Side-chain swaps in a nanobody against a RelE/StbE toxin

The target was a bacterial mRNA interferase toxin of the RelE/StbE family, from a type II toxin-antitoxin system.

Target sequence: MVWTINYSDRALKSLRKMDKQNARRIVDFMDLRIAVAADPRQSGKPLKGELGEFWRYRVGDYRILCEIRDDELVILAATIGHRREVYD

Starting nanobody, numbered sequentially along the chain: EVQLVESGGGVVQPGGSLRLSCAASGFTFSNFNMHWVRQAPGKGPEWVSSIRDDGSTKLYADSVKGRFTISRDNSKNTLYLQMNSLRPEDTALYYCARTKPFDTDFVLRNSVVDYSSQGTLVTVSS

Predicted structure:
């Protein structure tokens, strides 16, 4: 089972702002590990917010907040932030 | 026509080794990330290992780390999995898959995914 990885406009902006090495590490993690996971919830942790529930992954000092859409086999990376930043 | 054909499976004793191959045709192999996935009898698919299109990044499931080695030869359009120190729990149907890498210029937003329909069977038993 293989998942389509989409990035929100906010997540893309974050990837473009960070240094290339960290952006590559995040993209490689999503492309190489998460996209082909039979169960993408086997790693990471659930995070529930006011507008719904998300799944959070960690790559180095960064957190990747994802929405997992099982019926479409899509994982949307909604936000990407440094671990010491306040999620807006 | 995209084809991924696995081979190299068989019956082996615990502690033994096998080398799996995945021969690719019908696409530019060097433009794709490649993956090994396995499915044990009565269980769902389990990701095993992945390798970046240029071979520079390799990832492994915790259950196989240190025992399995993924590699690719882009000149031969072939993906490999060297499996050492095999255990009964490694018994499964193994198959390869390709994914289109996300463009580092952030132009391509979606991954395109194809995988083999057959796989190669690995049985580890005494």
């Amino acid at each position: 089972m293989v998942w389509t990885i989409n990035y929100s406009d906010r997540a893309l902006k974050s990837l473009r702002k960070m240094d290339k090495q960290n952006a590559r590490r995040i993209v490689d993690f999503m492309d190489l590990r998460i996209a082909v996971a039979a169960d993408p919830r086997q790693s990471g942790k659930p995070l529930k917010g006011e507008l719904g529930e998300f799944w959070r992954y960690r790559v180095g000092d960064y957190r990747i907040l994802c929405e997992i859409r099982d019926d479409e086999l899509v994982i949307l990376a909604a936000t990407i932030g440094h671990r010491r930043e306040v999620y807006d | 026509e995209v084809q991924l054909v696995e081979s190299g499976g068989g019956v082996v004793q615990p502690g033994g080794s096998l080398r799996l191959s995945c021969a690719a045709s019908g696409f530019t192999f060097s433009n794709f990330n490649m993956h090994w996935v396995r499915q044990a009898p009565g269980k769902g698919p389990e990701w095993v290992s992945s390798i970046r299109d240029d071979g520079s990044t390799k990832l492994y499931a915790d259950s196989v780390k240190g025992r399995f080695t993924i590699s690719r030869d882009n000149s031969k359009n072939t993906l490999y999995l060297q499996m050492n120190s095999l255990r009964p729990e490694d018994t499964a149907l193994y198959y390869c898959a390709r994914t289109k890498p996300f463009d580092t210029d952030f132009v391509l937003r979606n991954s395109v995914v194809d995988y083999s329909s057959q796989g190669t069977l690995v049985t580890v038993s005494s």

All structures and outcomes here were computed from models of the binding interface, and none was measured.

The first design carried N33K+H35N+R109H+N110S. In the starting binder, N33 rested on target L32, H35 grazed target D31 and V36, R109 formed a salt bridge with target D9, and N110 hydrogen-bonded to target N6. Predicted binding was reduced, so the start remained the baseline. The variant could not be placed reliably. Disturbing the salt bridge and hydrogen bond may have mattered, but no single swap could be blamed.

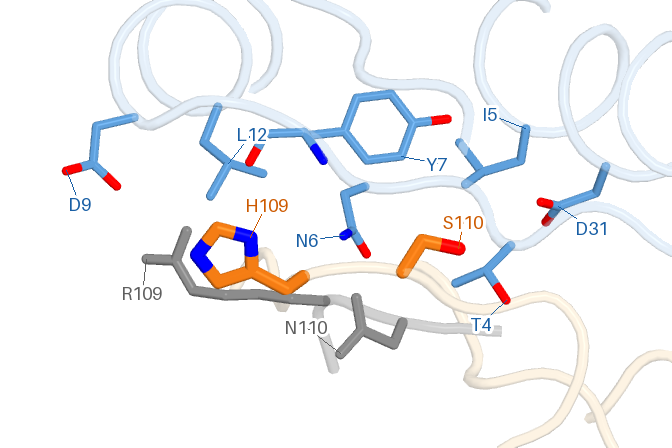
R109H and N110S near target N6, Y7 and D9, with old side chains gray, new ones orange and target residues blue. Here and below, any dashes link polar atoms that lie close in one sampled model; the text goes by what most predictions agree on, which may be fewer bonds.

S111H changed a binder serine that lightly touched target T4, I5 and D31. The design scored below the baseline and had no dependable pose. A rigid imidazole ring may have fitted poorly where the small serine had sat.

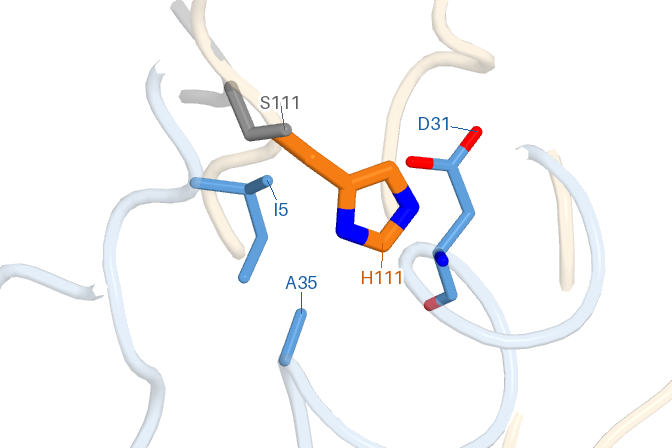
S111H beside target I5, D31 and A35.

Next came H35N+P101D+N110W+V113W. Binder H35 and P101 had brushed target D31, with H35 also near target V36, while N110 bonded to target N6 and V113 lay against target V2. This design underperformed in silico. Its contacts were uncertain, though the tryptophans could have crowded the target's N-terminal segment, and the new aspartate could have repelled target D31.

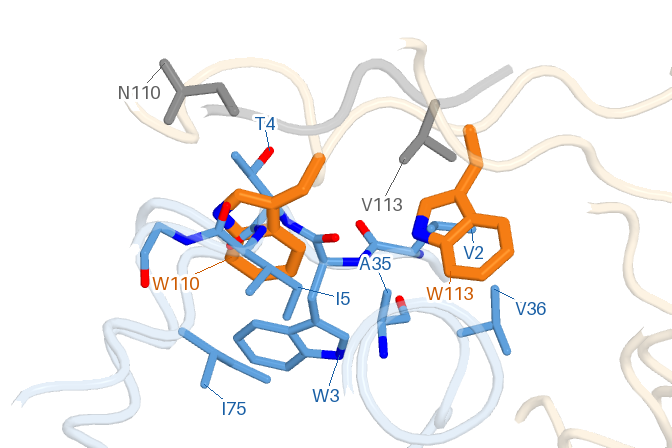
N110W and V113W laid onto the earlier design's pose, near target V2, T4 and N6.

T99I+S111T altered marginal contacts, those of binder T99 with target V2 and D31 and of binder S111 with target T4, I5 and D31. The result was a predicted loss. Both swaps added bulk, but without a trustworthy pose the cause stayed unclear.

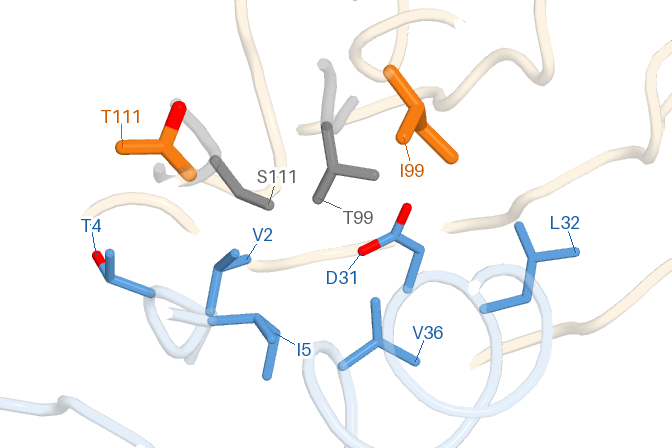
S111T and T99I with target V2, I5 and D31.

R52Y+T99S+F102S+R109Y followed. Binder R52 and R109 had formed salt bridges with target D28 and D9, respectively, F102 had nestled against target Y7, L12 and V27, and T99 had skimmed target V2 and D31. The swaps were predicted to weaken binding, and no clear placement emerged. Removing both positive charges along with an aromatic ring from a hydrophobic patch was plausibly costly, although the effects could not be separated.

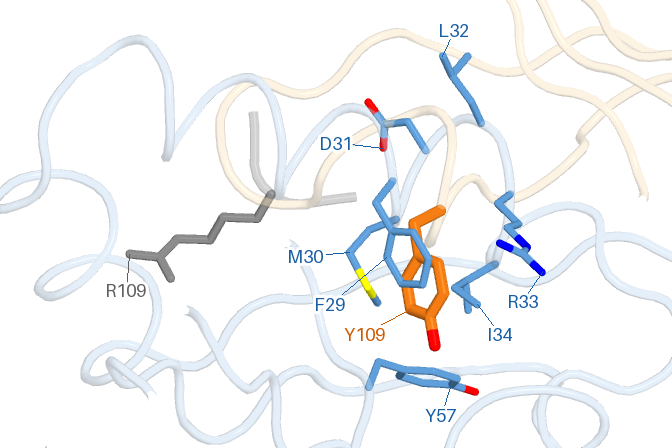
R109Y laid onto the earlier design's pose, with target D31, L32 and R33 among the residues drawn.

In T104L+F106N+V107D+S111I, binder T104 and V107 had lacked steady partners. F106 had leaned on target L15 and R16, with a backbone hydrogen bond to the latter, and S111 had only grazed target T4, I5 and D31. Predicted binding improved, and this design became the baseline. L104 now packed against target L15 and I111 against target I5 and D31, while N106 and D107 made no lasting contact. The new nonpolar packing may have outweighed the loss of the phenylalanine, but the gain belonged to the whole set.

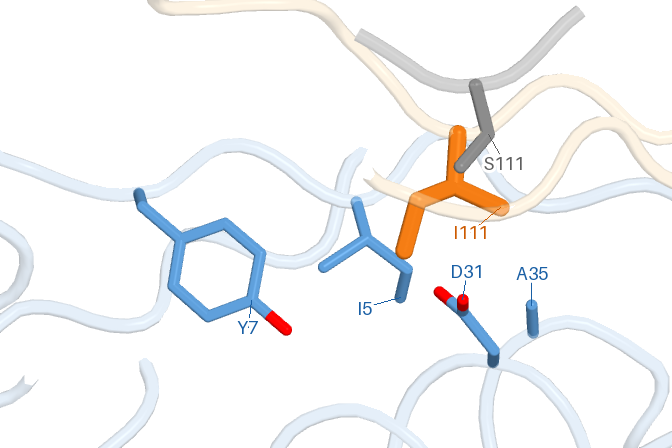
S111I among target I5, Y7, D31 and A35.

D54F+T99E+R109V+I111L was built on that baseline. There, binder D54 just reached target R24, T99 target D31 and V36, and R109 target I5, while I111 sat against target I5 and D31. The predicted loss was large, and the pose was unresolved. A glutamate near the acidic target D31 and a changed shape at binder position 111 were both possible causes.

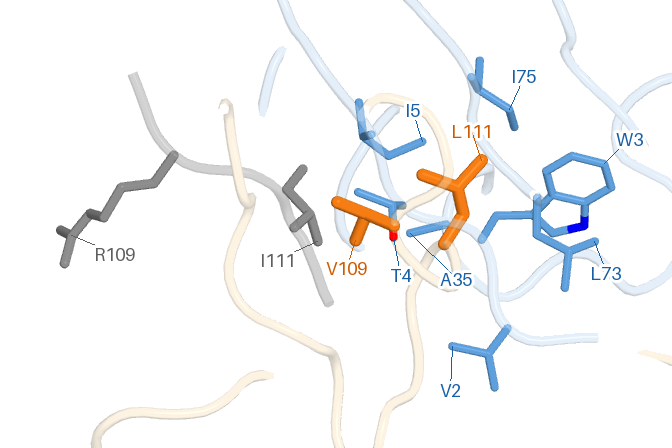
I111L and R109V laid onto the earlier design's pose, near target W3, T4 and I5.

T57Y replaced a binder threonine that hydrogen-bonded to target D28 and touched target L32. It underperformed the baseline in silico. The tyrosine packed against both residues but lacked the hydrogen bond, suggesting that a short side chain holding its hydroxyl at the carboxylate was worth more than a large ring.

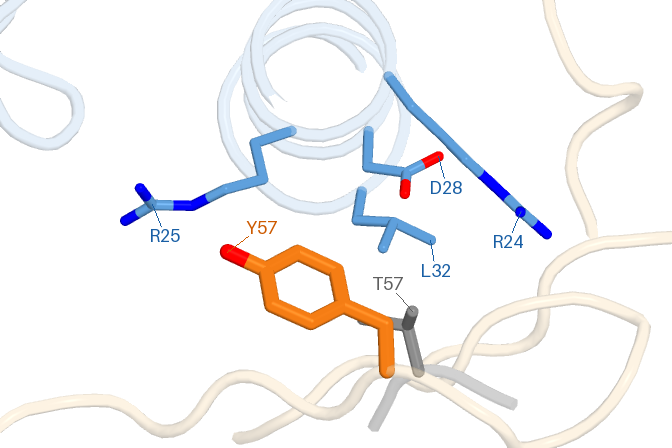
T57Y beside target D28 and L32.

P101N exchanged a binder proline that made only glancing contact with target D31. Predicted binding was reduced, with no reliable pose to inspect. So faint a contact explained little. Because proline restricts the backbone, it may have helped position the neighboring binder F102.

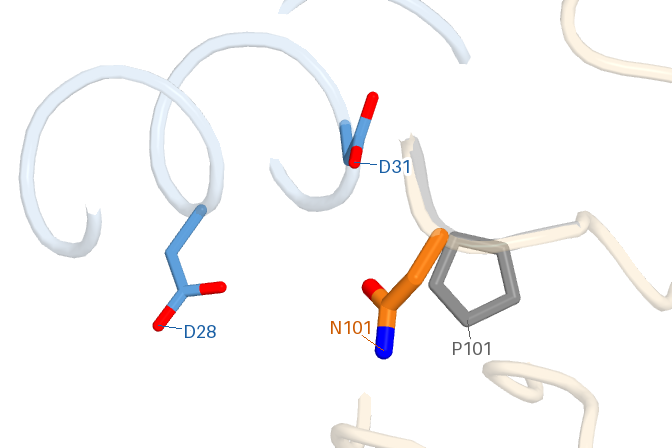
P101N near target D28 and D31.

The next design was L104I+D105G+D107V+I111S. Binder L104 had rested on target L15 and I111 on target I5 and D31, whereas D105 had scarcely met target K20 and D107 had no regular partner. Predicted binding was essentially unchanged, and the baseline was kept. I104 contacted target V27, V107 reached target L12, G105 held no steady contact, and S111 merely brushed target I5. New hydrophobic packing may have offset what the serine gave up.

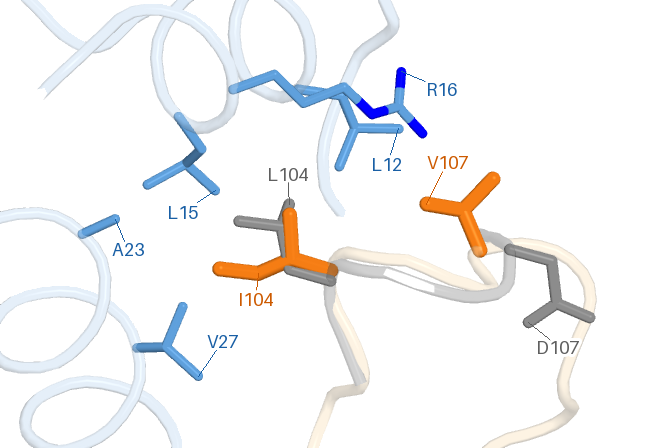
L104I and D107V with target L12, L15 and V27.

H35D+S50E+L59Y+V113L changed binder H35, S50 and L59, which all lay against target L32, and V113, which lay against target V2. H35 also touched target V36, and S50 hydrogen-bonded to the backbone of target L32. The design scored far below the baseline and could not be placed with confidence. Burying carboxylates against a leucine would strip them of water without supplying a countercharge, a likely penalty, though the larger residues at 59 and 113 could also have contributed.

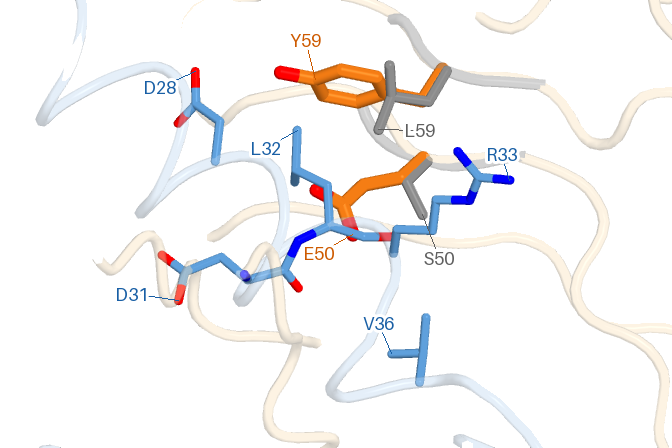
L59Y and S50E laid onto the earlier design's pose, around target L32, R33 and V36.

F32Y+S56T altered binder residues that had no persistent contact with the target. It outperformed the baseline in silico, and both swaps were carried forward. Binder Y32 still had no steady partner, but T56 hydrogen-bonded to target R24. Threonine's extra methyl may have helped orient its hydroxyl toward the arginine, although neither swap was tested alone.

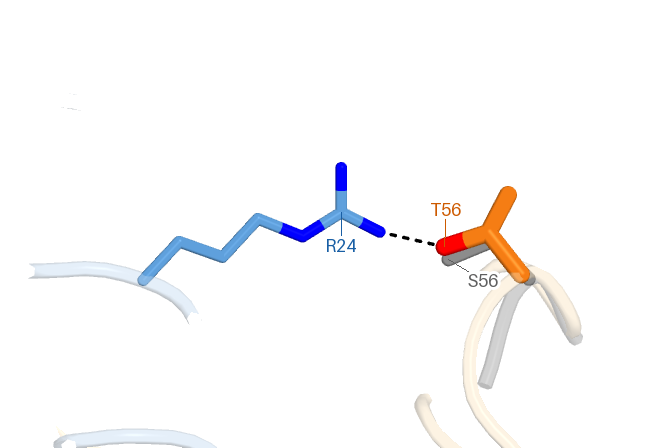
S56T next to target R24.

Before T56S+N106Q+R109T+I111S, binder T56 bonded to target R24, N106 had no stable contact, R109 paired with target D9, and I111 packed against target I5, D31 and A35. The design scored about level with the baseline and was not adopted. S56 and Q106 had no steady partners, and S111 skimmed target V2 and W3. Meanwhile, T109 hydrogen-bonded to target N6, and binder Y115 to the backbone of target M1. These bonds may have compensated for the lost contacts, none of which appeared indispensable in this combination.

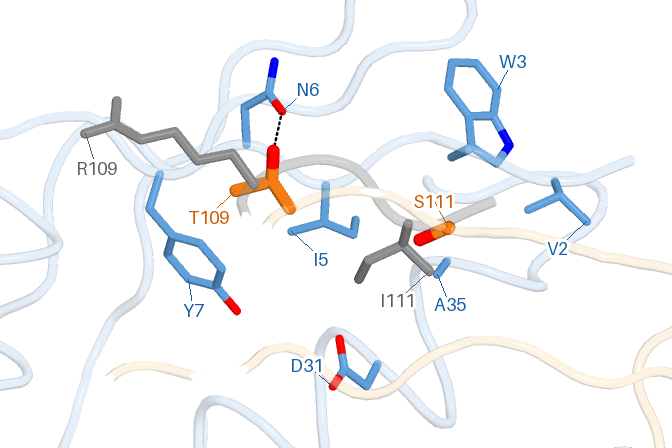
R109T and I111S near target V2, W3, I5 and N6.

L108I changed a binder leucine with no sustained target contact. The predicted gain was large, making this the new baseline. I108 made no steady contact either, but other binder residues shifted. N33 gained a hydrogen bond to target D31, F102 added packing with target L15, and L104 moved from target L15 to L12. Isoleucine branches closer to the backbone than leucine does, so it may have favored a loop shape that seated these residues better.

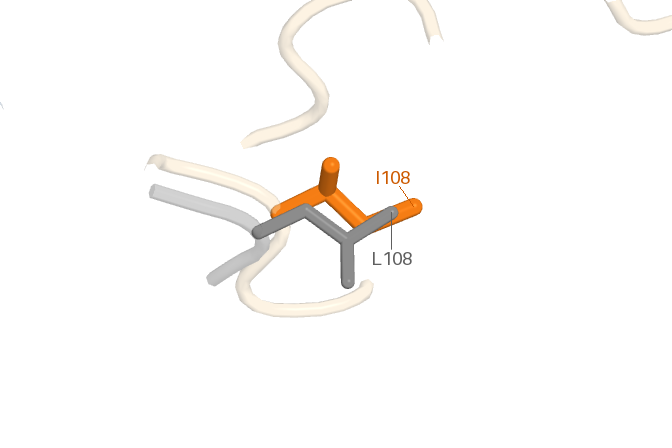
L108I, with no target residue close enough to be drawn.

I111L replaced a binder isoleucine whose backbone now hydrogen-bonded to the backbone of target I5. It was predicted to weaken binding greatly. L111 had no stable contact, binder N33 lost its bond to target D31, F102 lost target L15, and L104 returned from target L12 to L15. The rearrangement seen with L108I was thus undone. Leucine has the same backbone groups and similar hydrophobicity, so its shape probably disturbed how the loop lay along the target strand.

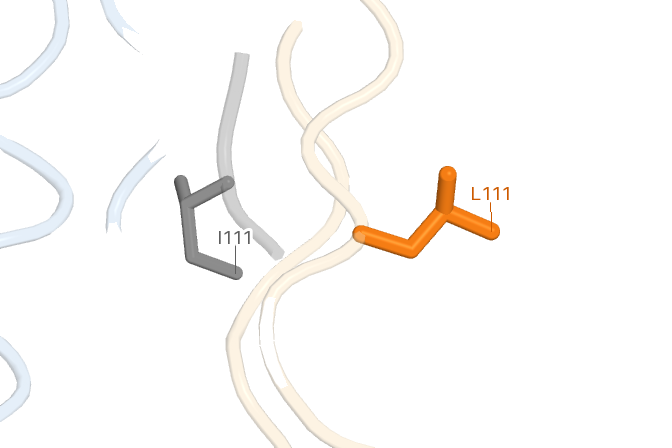
I111L with the old binder laid onto the new pose and no target residue near enough to be drawn.

In R52N+V112W, binder R52 had formed a salt bridge with target D28 while lying against the like-charged target R24, and V112 had rested on target T4. Predicted binding was sharply reduced. N52 hydrogen-bonded to target D28 and touched target L32, but W112 found no steady partner. Binder D54 gained a salt bridge with target R24, N110 met target T4, and L104 shifted from target L12 to L15. F102 lost target L15, and R109 lost its backbone bond to target Y7. The new contacts apparently did not repay the lost D28 salt bridge and the disturbed loop, though either swap could have been responsible.

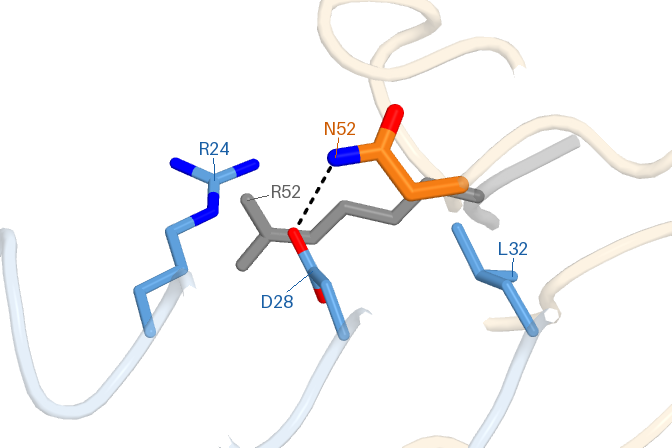
R52N with target R24, D28 and L32.

The best design overall was the one produced by L108I. It carried F32Y+S56T+T104L+F106N+V107D+L108I+S111I, scored far above the start in silico, and had a confidently predicted interface.

Final sequence: EVQLVESGGGVVQPGGSLRLSCAASGFTFSNYNMHWVRQAPGKGPEWVSSIRDDGTTKLYADSVKGRFTISRDNSKNTLYLQMNSLRPEDTALYYCARTKPFDLDNDIRNIVVDYSSQGTLVTVSS

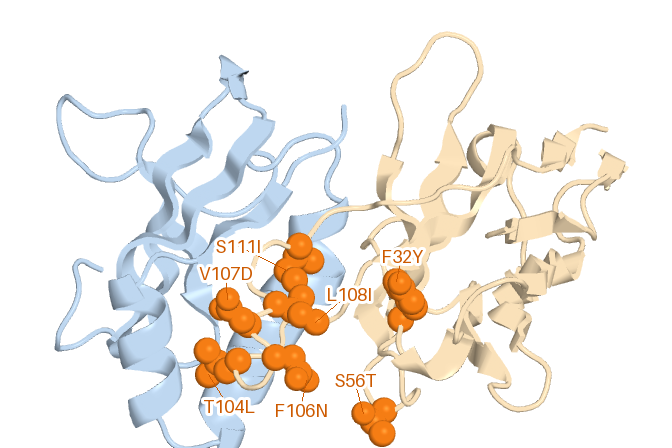
The whole final complex, with the target pale blue, the binder pale orange and side chains that differ from the start as orange spheres.

The predictions favored a binder that surrounded the helical target residue L32 with N33, H35, S50, T57 and L59, and placed W47 against target R33 and V36. Nearby charges were met by polar partners: binder R52 and T57 for target D28, N33 for target D31, and T56 for target R24. At binder position 57, a short hydroxyl side chain was preferred to tyrosine. The hydrophobic patch of target Y7, L12, L15 and V27 was covered by an aromatic residue at binder position 102, helped by an aliphatic one at 104.

Along the target strand from T4 to Y7, the favored design made backbone hydrogen bonds through binder positions 109 and 111, supported by R109 at target D9, N110 at target N6 and V112 at target T4. Loop shape appeared to matter greatly, with single swaps favoring proline over asparagine at 101 and isoleucine over leucine at both 108 and 111. Serine at 111 and threonine at 109 were tolerated alongside other changes. The predictions argued against histidine or leucine at 111 and, less certainly because the swaps came in groups, against acidic residues facing target D31 and L32, tryptophans along the strand, and giving up binder R52 or F102.